Side-chain swaps in a nanobody against a RimJ/RimL family N-acetyltransferase

How can one binder suit a surface where opposite charges sit among nonpolar side chains? That is the problem posed by this site on a RimJ/RimL family N-acetyltransferase from Actinomycetes, where arginines and acidic residues share helices and loops with prolines and aromatic rings. All structures and outcomes here are computed, and none is a laboratory measurement.

Target sequence: MDSAVLRRWRHDDLAEVHGVVTEALPHLRPWMPWAAGDYPLDVAAEFLDLCDRNWRSGDAYTYAITVDGAIAGCISLERRIGPGGLEIGYWLHPDHTGRGLATTSTAALIDEAFALPGIDRVEIWHDAANTASQGVPQRLGFTCVDRRSATRGPKNSGDDGIDVIWRLSRPPQQ

Starting nanobody: EVQLVESGGGLVQAGGSLRLSCVASGITDDKFYQAWYRQPPGNERDWVATILGKYPSYADSVKGRFTVSRDNAKNTLYLQMNSLEPEDTATYYCWDVFGKIWGQGTLVTVSS

Predicted starting complex, target first:
Amino acid sequence: MDSAVLRRWRHDDLAEVHGVVTEALPHLRPWMPWAAGDYPLDVAAEFLDLCDRNWRSGDAYTYAITVDGAIAGCISLERRIGPGGLEIGYWLHPDHTGRGLATTSTAALIDEAFALPGIDRVEIWHDAANTASQGVPQRLGFTCVDRRSATRGPKNSGDDGIDVIWRLSRPPQQ
Amino acid sequence: EVQLVESGGGLVQAGGSLRLSCVASGITDDKFYQAWYRQPPGNERDWVATILGKYPSYADSVKGRFTVSRDNAKNTLYLQMNSLEPEDTATYYCWDVFGKIWGQGTLVTVSS
């Protein structure tokens, strides 16, 4: 069984990430606003620059998910849910779905998140229509803490317009 | 935290021009992934244009008529709208793609 390895994005990933995302666009478009349009090489380059800038500022920690050295997807910790919280987001190329990669990658990022000072929770948000996404927080022991009308972003073509919010709190200190 | 405030909407005759502004706070000069959306009366919000860093993209319905741009020193996103049509009537919102934050909106009405 292939093991996922998470690593920081590098600028020499440009050609590979452009190819992987372009192949994945039809699969991602129903769920991801950034996938609605074309994904030219220049947009891929700006994504890589943004990952570096966010890492330096601490606003987001974005990783390539790799299998046998090849890019299989992306997973991130993002500071957008208020003090003490990080939101986990991910996408996978469709050829890499159904193999537990999202779950193992998310588990690794939970450990990274709780290693950071001041972080007391992680959350996963998905639209209610995206039932494939709920399996990850369920398997990892998150609690569904809210279901509400989606207000944070545009309604994607696959969306019901309902945000489902999953939370995992930091375990008690020893 | 990012906060966004739009301005520049108003009433304009068909064929006219308007320039919308979206002032951002809580964002650095080098972290731009922002978009314009519009909500026609009684409809859902439709994508208009996106800018990532210096790279704009546009919905087919506005290509050649609208230009998105950013003034980094003022932390302001602009939408220059030319050759306006009554179908462009909507409340226009800016959206921070990374932070998942909407502005309050500015109303544009294009009269025939």

Residues are numbered sequentially along each chain, without an antibody numbering scheme. Each variant makes one swap in the nanobody and is compared with the best design so far.

1. Binder Ile101, in CDR3, only grazes target Arg152. Is I101V expected to enhance or reduce affinity? Prediction: Neither, so Ile101 stays. Valine makes the same glancing contact, which suggests that the extra carbon of isoleucine does little at the interface.

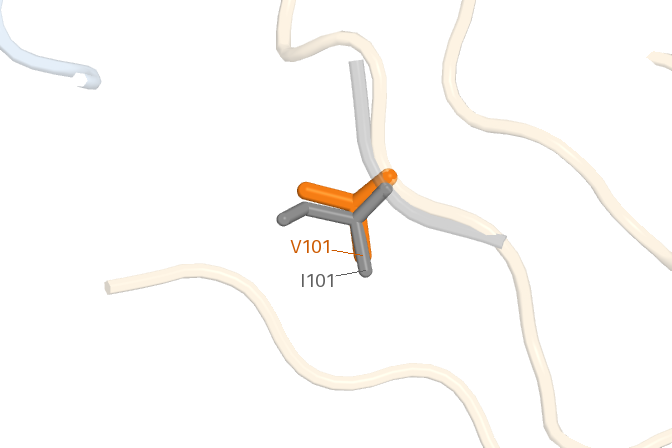
I101V, with the old side chain gray and the new one orange; target residues, blue in the close-ups, are too distant to be drawn here. Throughout, dashed lines are the polar contacts of just the one model drawn; the description keeps to bonds found in a majority of the models.

2. In CDR1, binder Asp30 forms a salt bridge with Arg53 on a target helix. Does the D30E variant gain or lose affinity? Prediction: Neither; affinity is about the same, and Asp30 stays. Glutamate keeps the bridge and also rests against Arg53. Binder Phe32 gains helix contacts, while binder Trp102 loses its packing against target Arg152. Either length of acid seems able to serve the arginine.

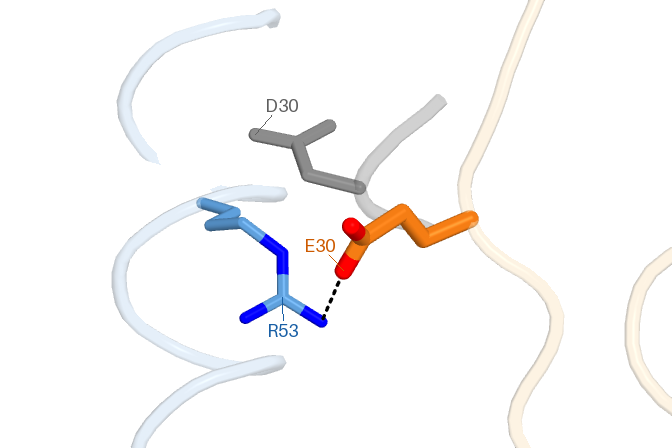
D30E, shown with target Arg53.

3. Binder Phe32, also in CDR1, just brushes target Arg53. Does F32W cost anything in binding? Prediction: No, binding improves, and F32W is carried forward. The larger ring has no consistent target contact in this model, so direct contacts do not explain the gain.

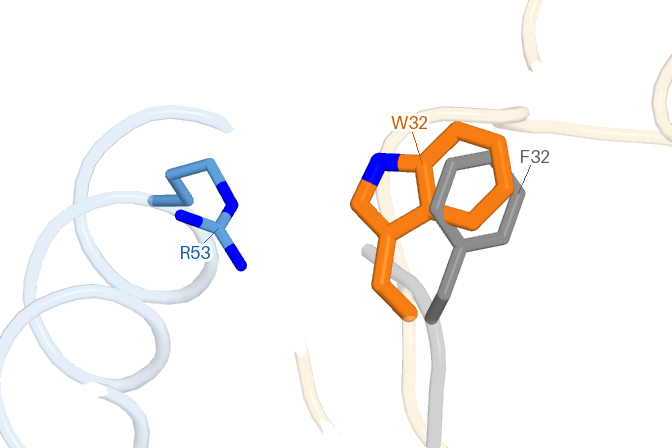
F32W, shown with target Arg53.

4. Binder Lys100, in CDR3, lies against target Arg80 and Arg152, its positive charge close to theirs. Does K100L make the binder less effective? Prediction: Yes, far less effective, and Lys100 stays. The variant cannot be placed on the target with confidence, leaving no contacts to interpret. Removing an apparent charge repulsion does not guarantee a better design.

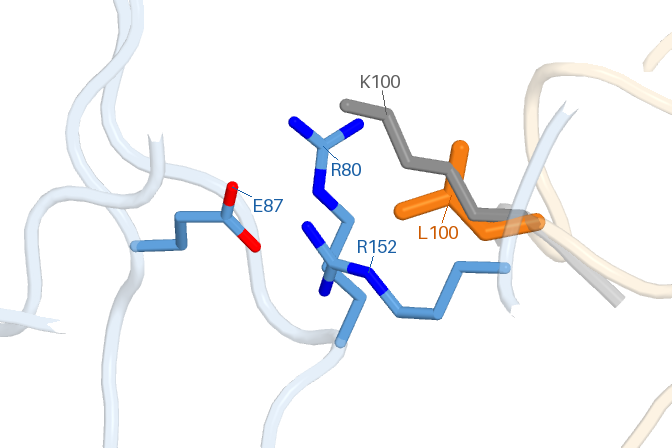
K100L, shown with target Arg80, Glu87 and Arg152.

5. Binder Asp29, in CDR1, has no regular partner on the target. Does D29W compromise binding relative to the best design so far? Prediction: No, it roughly matches it, and Asp29 stays. The new ring only skims target Asp59. Binder Trp32 gains contacts with target Trp34, Tyr39 and Val43, but binder Lys31 and Glu44 lose their salt bridges and binder Tyr33 leaves target Leu50. These changes may offset one another.

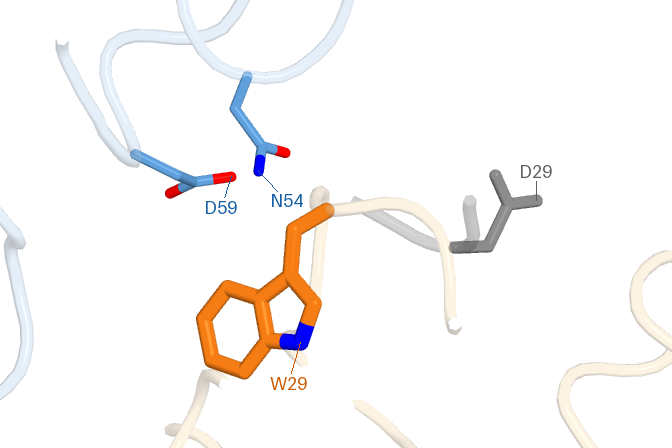
D29W, with the old binder laid onto the new pose and target Asn54 and Asp59 drawn.

6. Binder Gly99, in CDR3, makes only faint contact with target Arg80. Would G99Y be expected to raise or lower binding? Prediction: Raise it, most likely, and G99Y joins F32W. The tyrosine forms a hydrogen bond with target Asp59. A side chain long enough to reach this acidic loop residue plausibly helps, though replacing glycine may also stiffen CDR3.

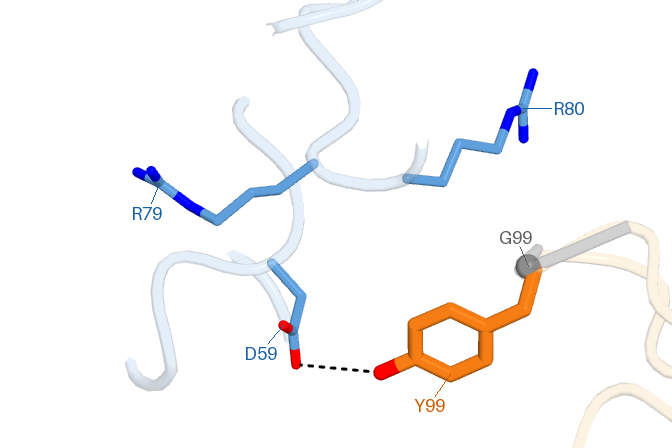
G99Y, shown with target Asp59, Arg79 and Arg80.

7. Next door, binder Phe98 rests on target Asp59, Ala60 and Glu78 and makes a backbone hydrogen bond to Arg80. Is F98D expected to enhance or reduce affinity? Prediction: Reduce it greatly, so Phe98 stays. The backbone bond survives, but the packing disappears, as do the contacts of binder Trp47 with target Ala36 and Gly37. Aspartate probably suffers twice, covering less surface and bringing negative charge toward two target acids.

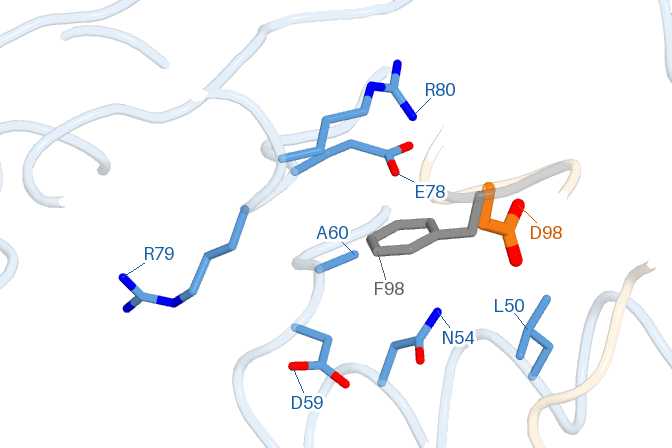
F98D, shown with target residues including Asp59, Ala60, Glu78 and Arg80.

8. Binder Lys100 still sits against the like-charged target Arg80 and Arg152. Does the K100E variant gain or lose affinity? Prediction: It loses a great deal, and Lys100 stays. Glutamate keeps the packing and forms salt bridges with both arginines, so the local contacts do not explain the result. In CDR2, binder Leu52 trades target Glu46 for Val43, and binder Tyr55 leaves target Asp42. Attractive charge pairs can appear in a model that fares much worse overall.

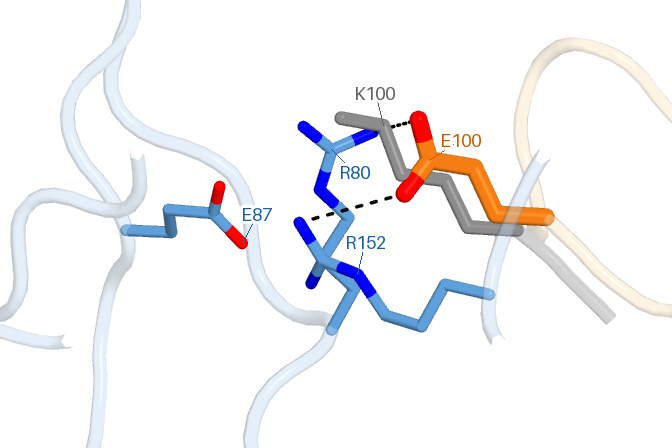
K100E, shown with target Arg80, Glu87 and Arg152.

9. Binder Lys100 touches the same two target arginines as in variant 4, but its neighbour is now Tyr99. Does K100L cost anything in this setting? Prediction: Yes, binding falls sharply, and Lys100 stays. Leucine lies against both arginines, and binder Trp32 gains helix contacts. However, binder Lys31 loses its hydrogen bond to target Ser57 and its salt bridge to Asp59. The cost may come from such shifts elsewhere in the interface.

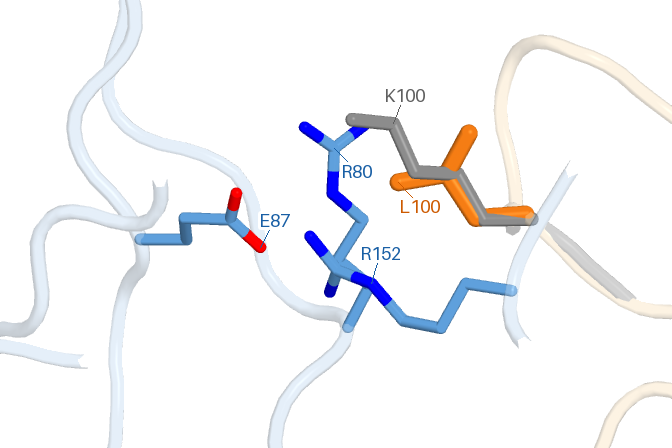
K100L, shown with target Arg80, Glu87 and Arg152.

10. Binder Pro56, in CDR2, makes no lasting contact with the target. Does P56T make the binder less effective? Prediction: No, more effective, and P56T is carried forward. Threonine finds no steady partner either, and binder Trp47 and Tyr55 lose some packing, so contacts do not account for the gain. Removing proline's backbone constraint might let CDR2 settle differently.

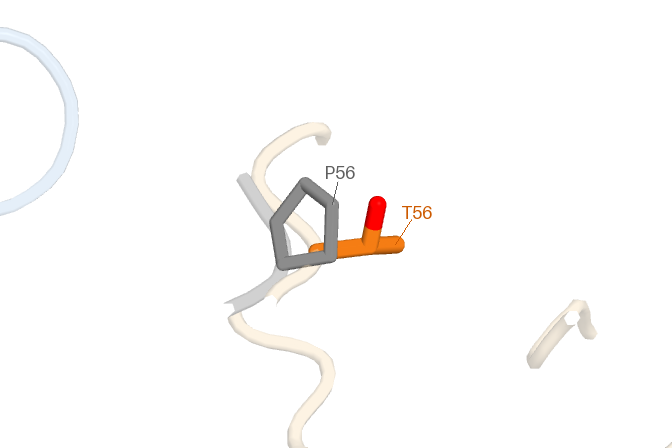
P56T, with no target residue near enough to be drawn.

11. Binder Tyr55, in CDR2, now lies against target Pro40 and Val43. Does Y55R compromise binding relative to the best design so far? Prediction: Yes, severely, and Tyr55 stays. Arginine keeps both contacts and adds a salt bridge to target Asp42, but binder Tyr33 leaves target Leu50 and binder Lys54 loses its backbone hydrogen bond to target Glu46. A flat ring may suit this nonpolar patch better than a flexible, charged chain.

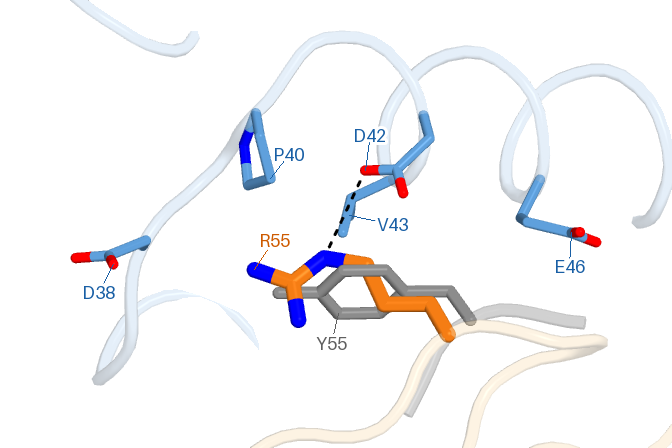
Y55R, shown with target Asp38, Pro40, Asp42, Val43 and Glu46.

12. Binder Val97, in CDR3, has no consistent contact with the target. Would V97Y be expected to raise or lower binding? Prediction: Raise it, most likely, and V97Y is carried forward. Tyrosine reaches target Pro33 and Trp34, and binder Tyr33 also gains contact with Trp34. Proline and tryptophan offer broad nonpolar faces to an aromatic ring, and covering them is the likely benefit.

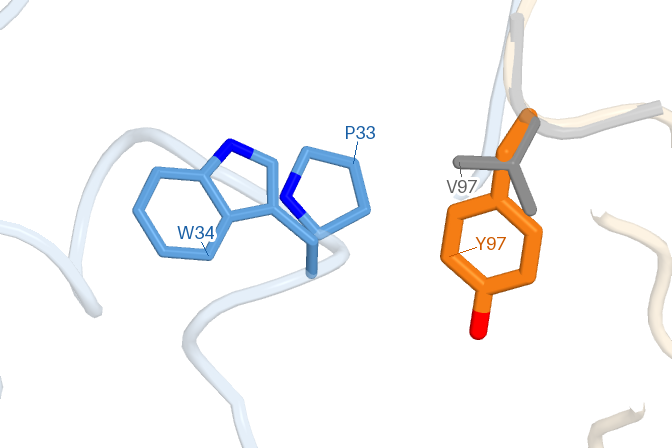
V97Y, shown with target Pro33 and Trp34.

13. With Thr56 and Tyr97 now in the binder, its Lys100 remains against target Arg80 and Arg152. Is K100L expected to enhance or reduce affinity here? Prediction: Neither, and Lys100 stays. Leucine touches both arginines just as in variant 9, so its own contacts do not explain the different outcome. The swaps adopted since then may make the interface less dependent on this position, though neither can be singled out.

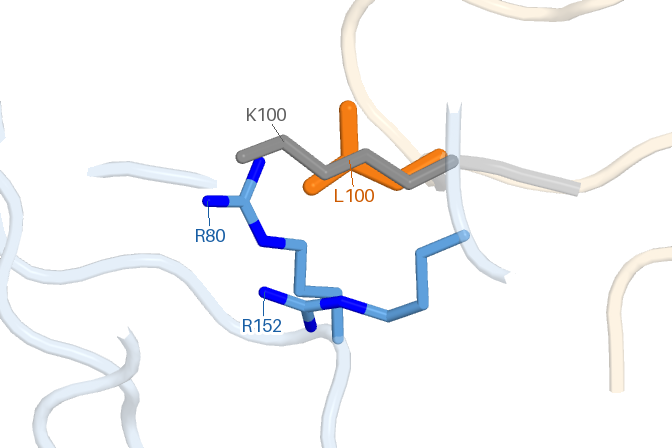
K100L, shown with target Arg80 and Arg152.

14. Binder Asp30 now engages target Arg53 through both a salt bridge and a backbone hydrogen bond. Does the D30G variant gain or lose affinity? Prediction: It loses affinity, and Asp30 stays. Glycine merely brushes target Leu50 and Arg53. Binder Asp29 and Trp32 pick up packing, but binder Lys31 loses its hold on target Asp59. Since glutamate is tolerated in variant 2, an acid facing Arg53 is probably what matters.

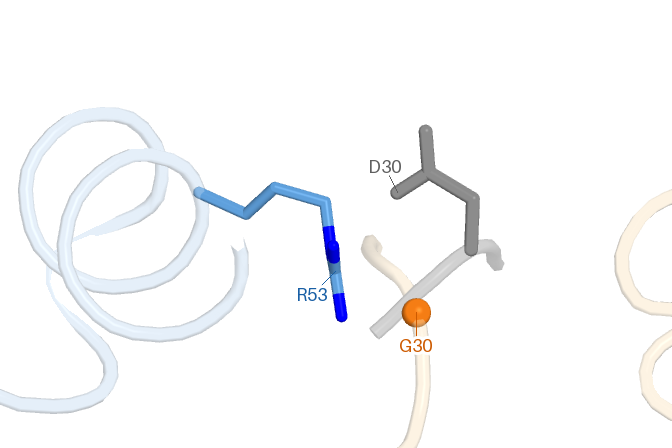
D30G, shown with target Arg53.

15. Binder Tyr33, in CDR1, leans on target Trp34. Does Y33F cost anything in binding? Prediction: Yes, binding weakens, and Tyr33 stays. Phenylalanine touches both Pro33 and Trp34 of the target, and binder Trp32 gains contacts, while binder Lys31 parts from target Asp59 and binder Leu52 from target Glu46. The tyrosine hydroxyl shows no hydrogen bond to the target, so its role may be indirect, perhaps in positioning CDR1.

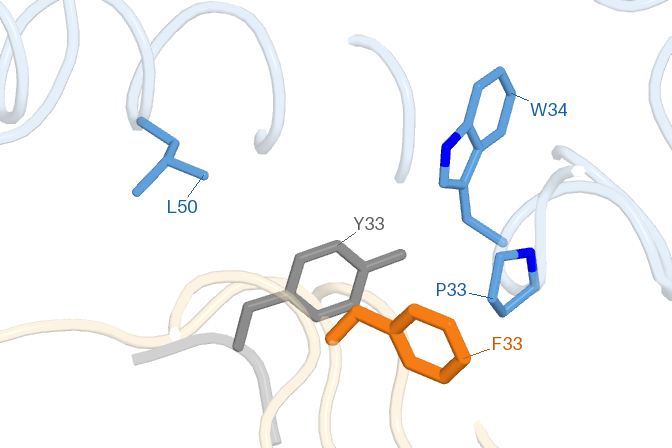
Y33F, shown with target Pro33, Trp34 and Leu50.

16. In the best design so far, binder Tyr99 only lightly touches target Asp59, Arg79 and Arg80. Does Y99V make the binder less effective? Prediction: Yes, less effective, and Tyr99 stays. Valine retains just a faint contact with Arg80. Tyrosine thus outperforms both glycine and valine, but its earlier hydrogen bond is no longer evident, so its size or its effect on loop shape may be the better explanation.

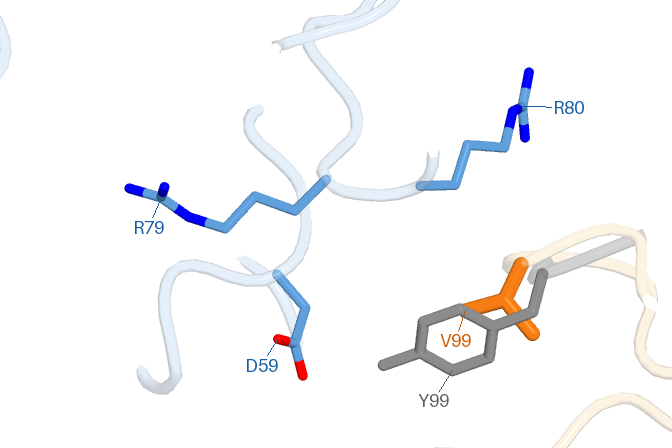
Y99V, shown with target Asp59, Arg79 and Arg80.

Which design comes out best? It is variant 12, which combines F32W, P56T, V97Y and G99Y. It is predicted to bind far better than the starting nanobody, and its interface is modelled with confidence.

Final sequence: EVQLVESGGGLVQAGGSLRLSCVASGITDDKWYQAWYRQPPGNERDWVATILGKYTSYADSVKGRFTVSRDNAKNTLYLQMNSLEPEDTATYYCWDYFYKIWGQGTLVTVSS

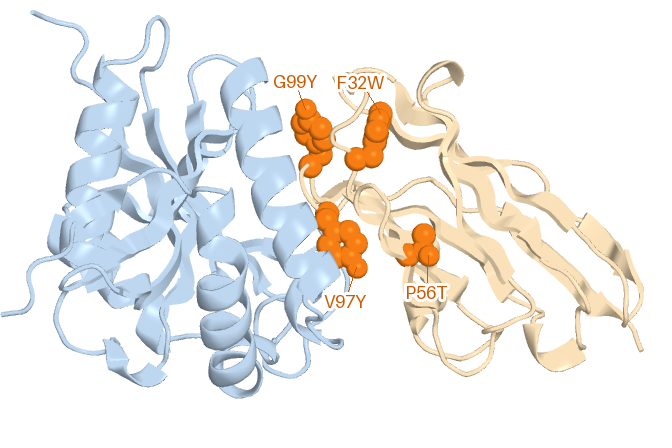
The whole final complex, with the target pale blue, the binder pale orange and the side chains that differ from the start as orange spheres.

What does this target want from a binder? The predictions favor a run of aromatic residues in CDR3: Tyr97 over target Pro33 and Trp34, Phe98 against target Asp59, Ala60 and Glu78, and Tyr99 beside them. Binder Trp95, Tyr37 and Trp102 gather around target Pro154, although no variant tests them.

In CDR1, the predictions favor an acid at position 30 to meet target Arg53, and tyrosine over phenylalanine at 33. Binder Lys31, also untested, spans the same target helix as Asp30 and pairs with target Asp59. In CDR2, they favor tyrosine at 55 against target Pro40 and Val43. Binder Trp32 and Thr56 help without steady target contacts in the final model, so positions just outside the interface deserve attention too.

The predictions argue against trading the rings at binder positions 55 and 98 for the charged residues tried, shrinking Tyr99, or removing the acid at 30. Lysine is the safest choice tried at 100 despite the nearby target arginines, with leucine matching it only in the final background. A new salt bridge is not reason enough for a swap here: K100E and Y55R both create such pairs, and both are predicted to bind far worse.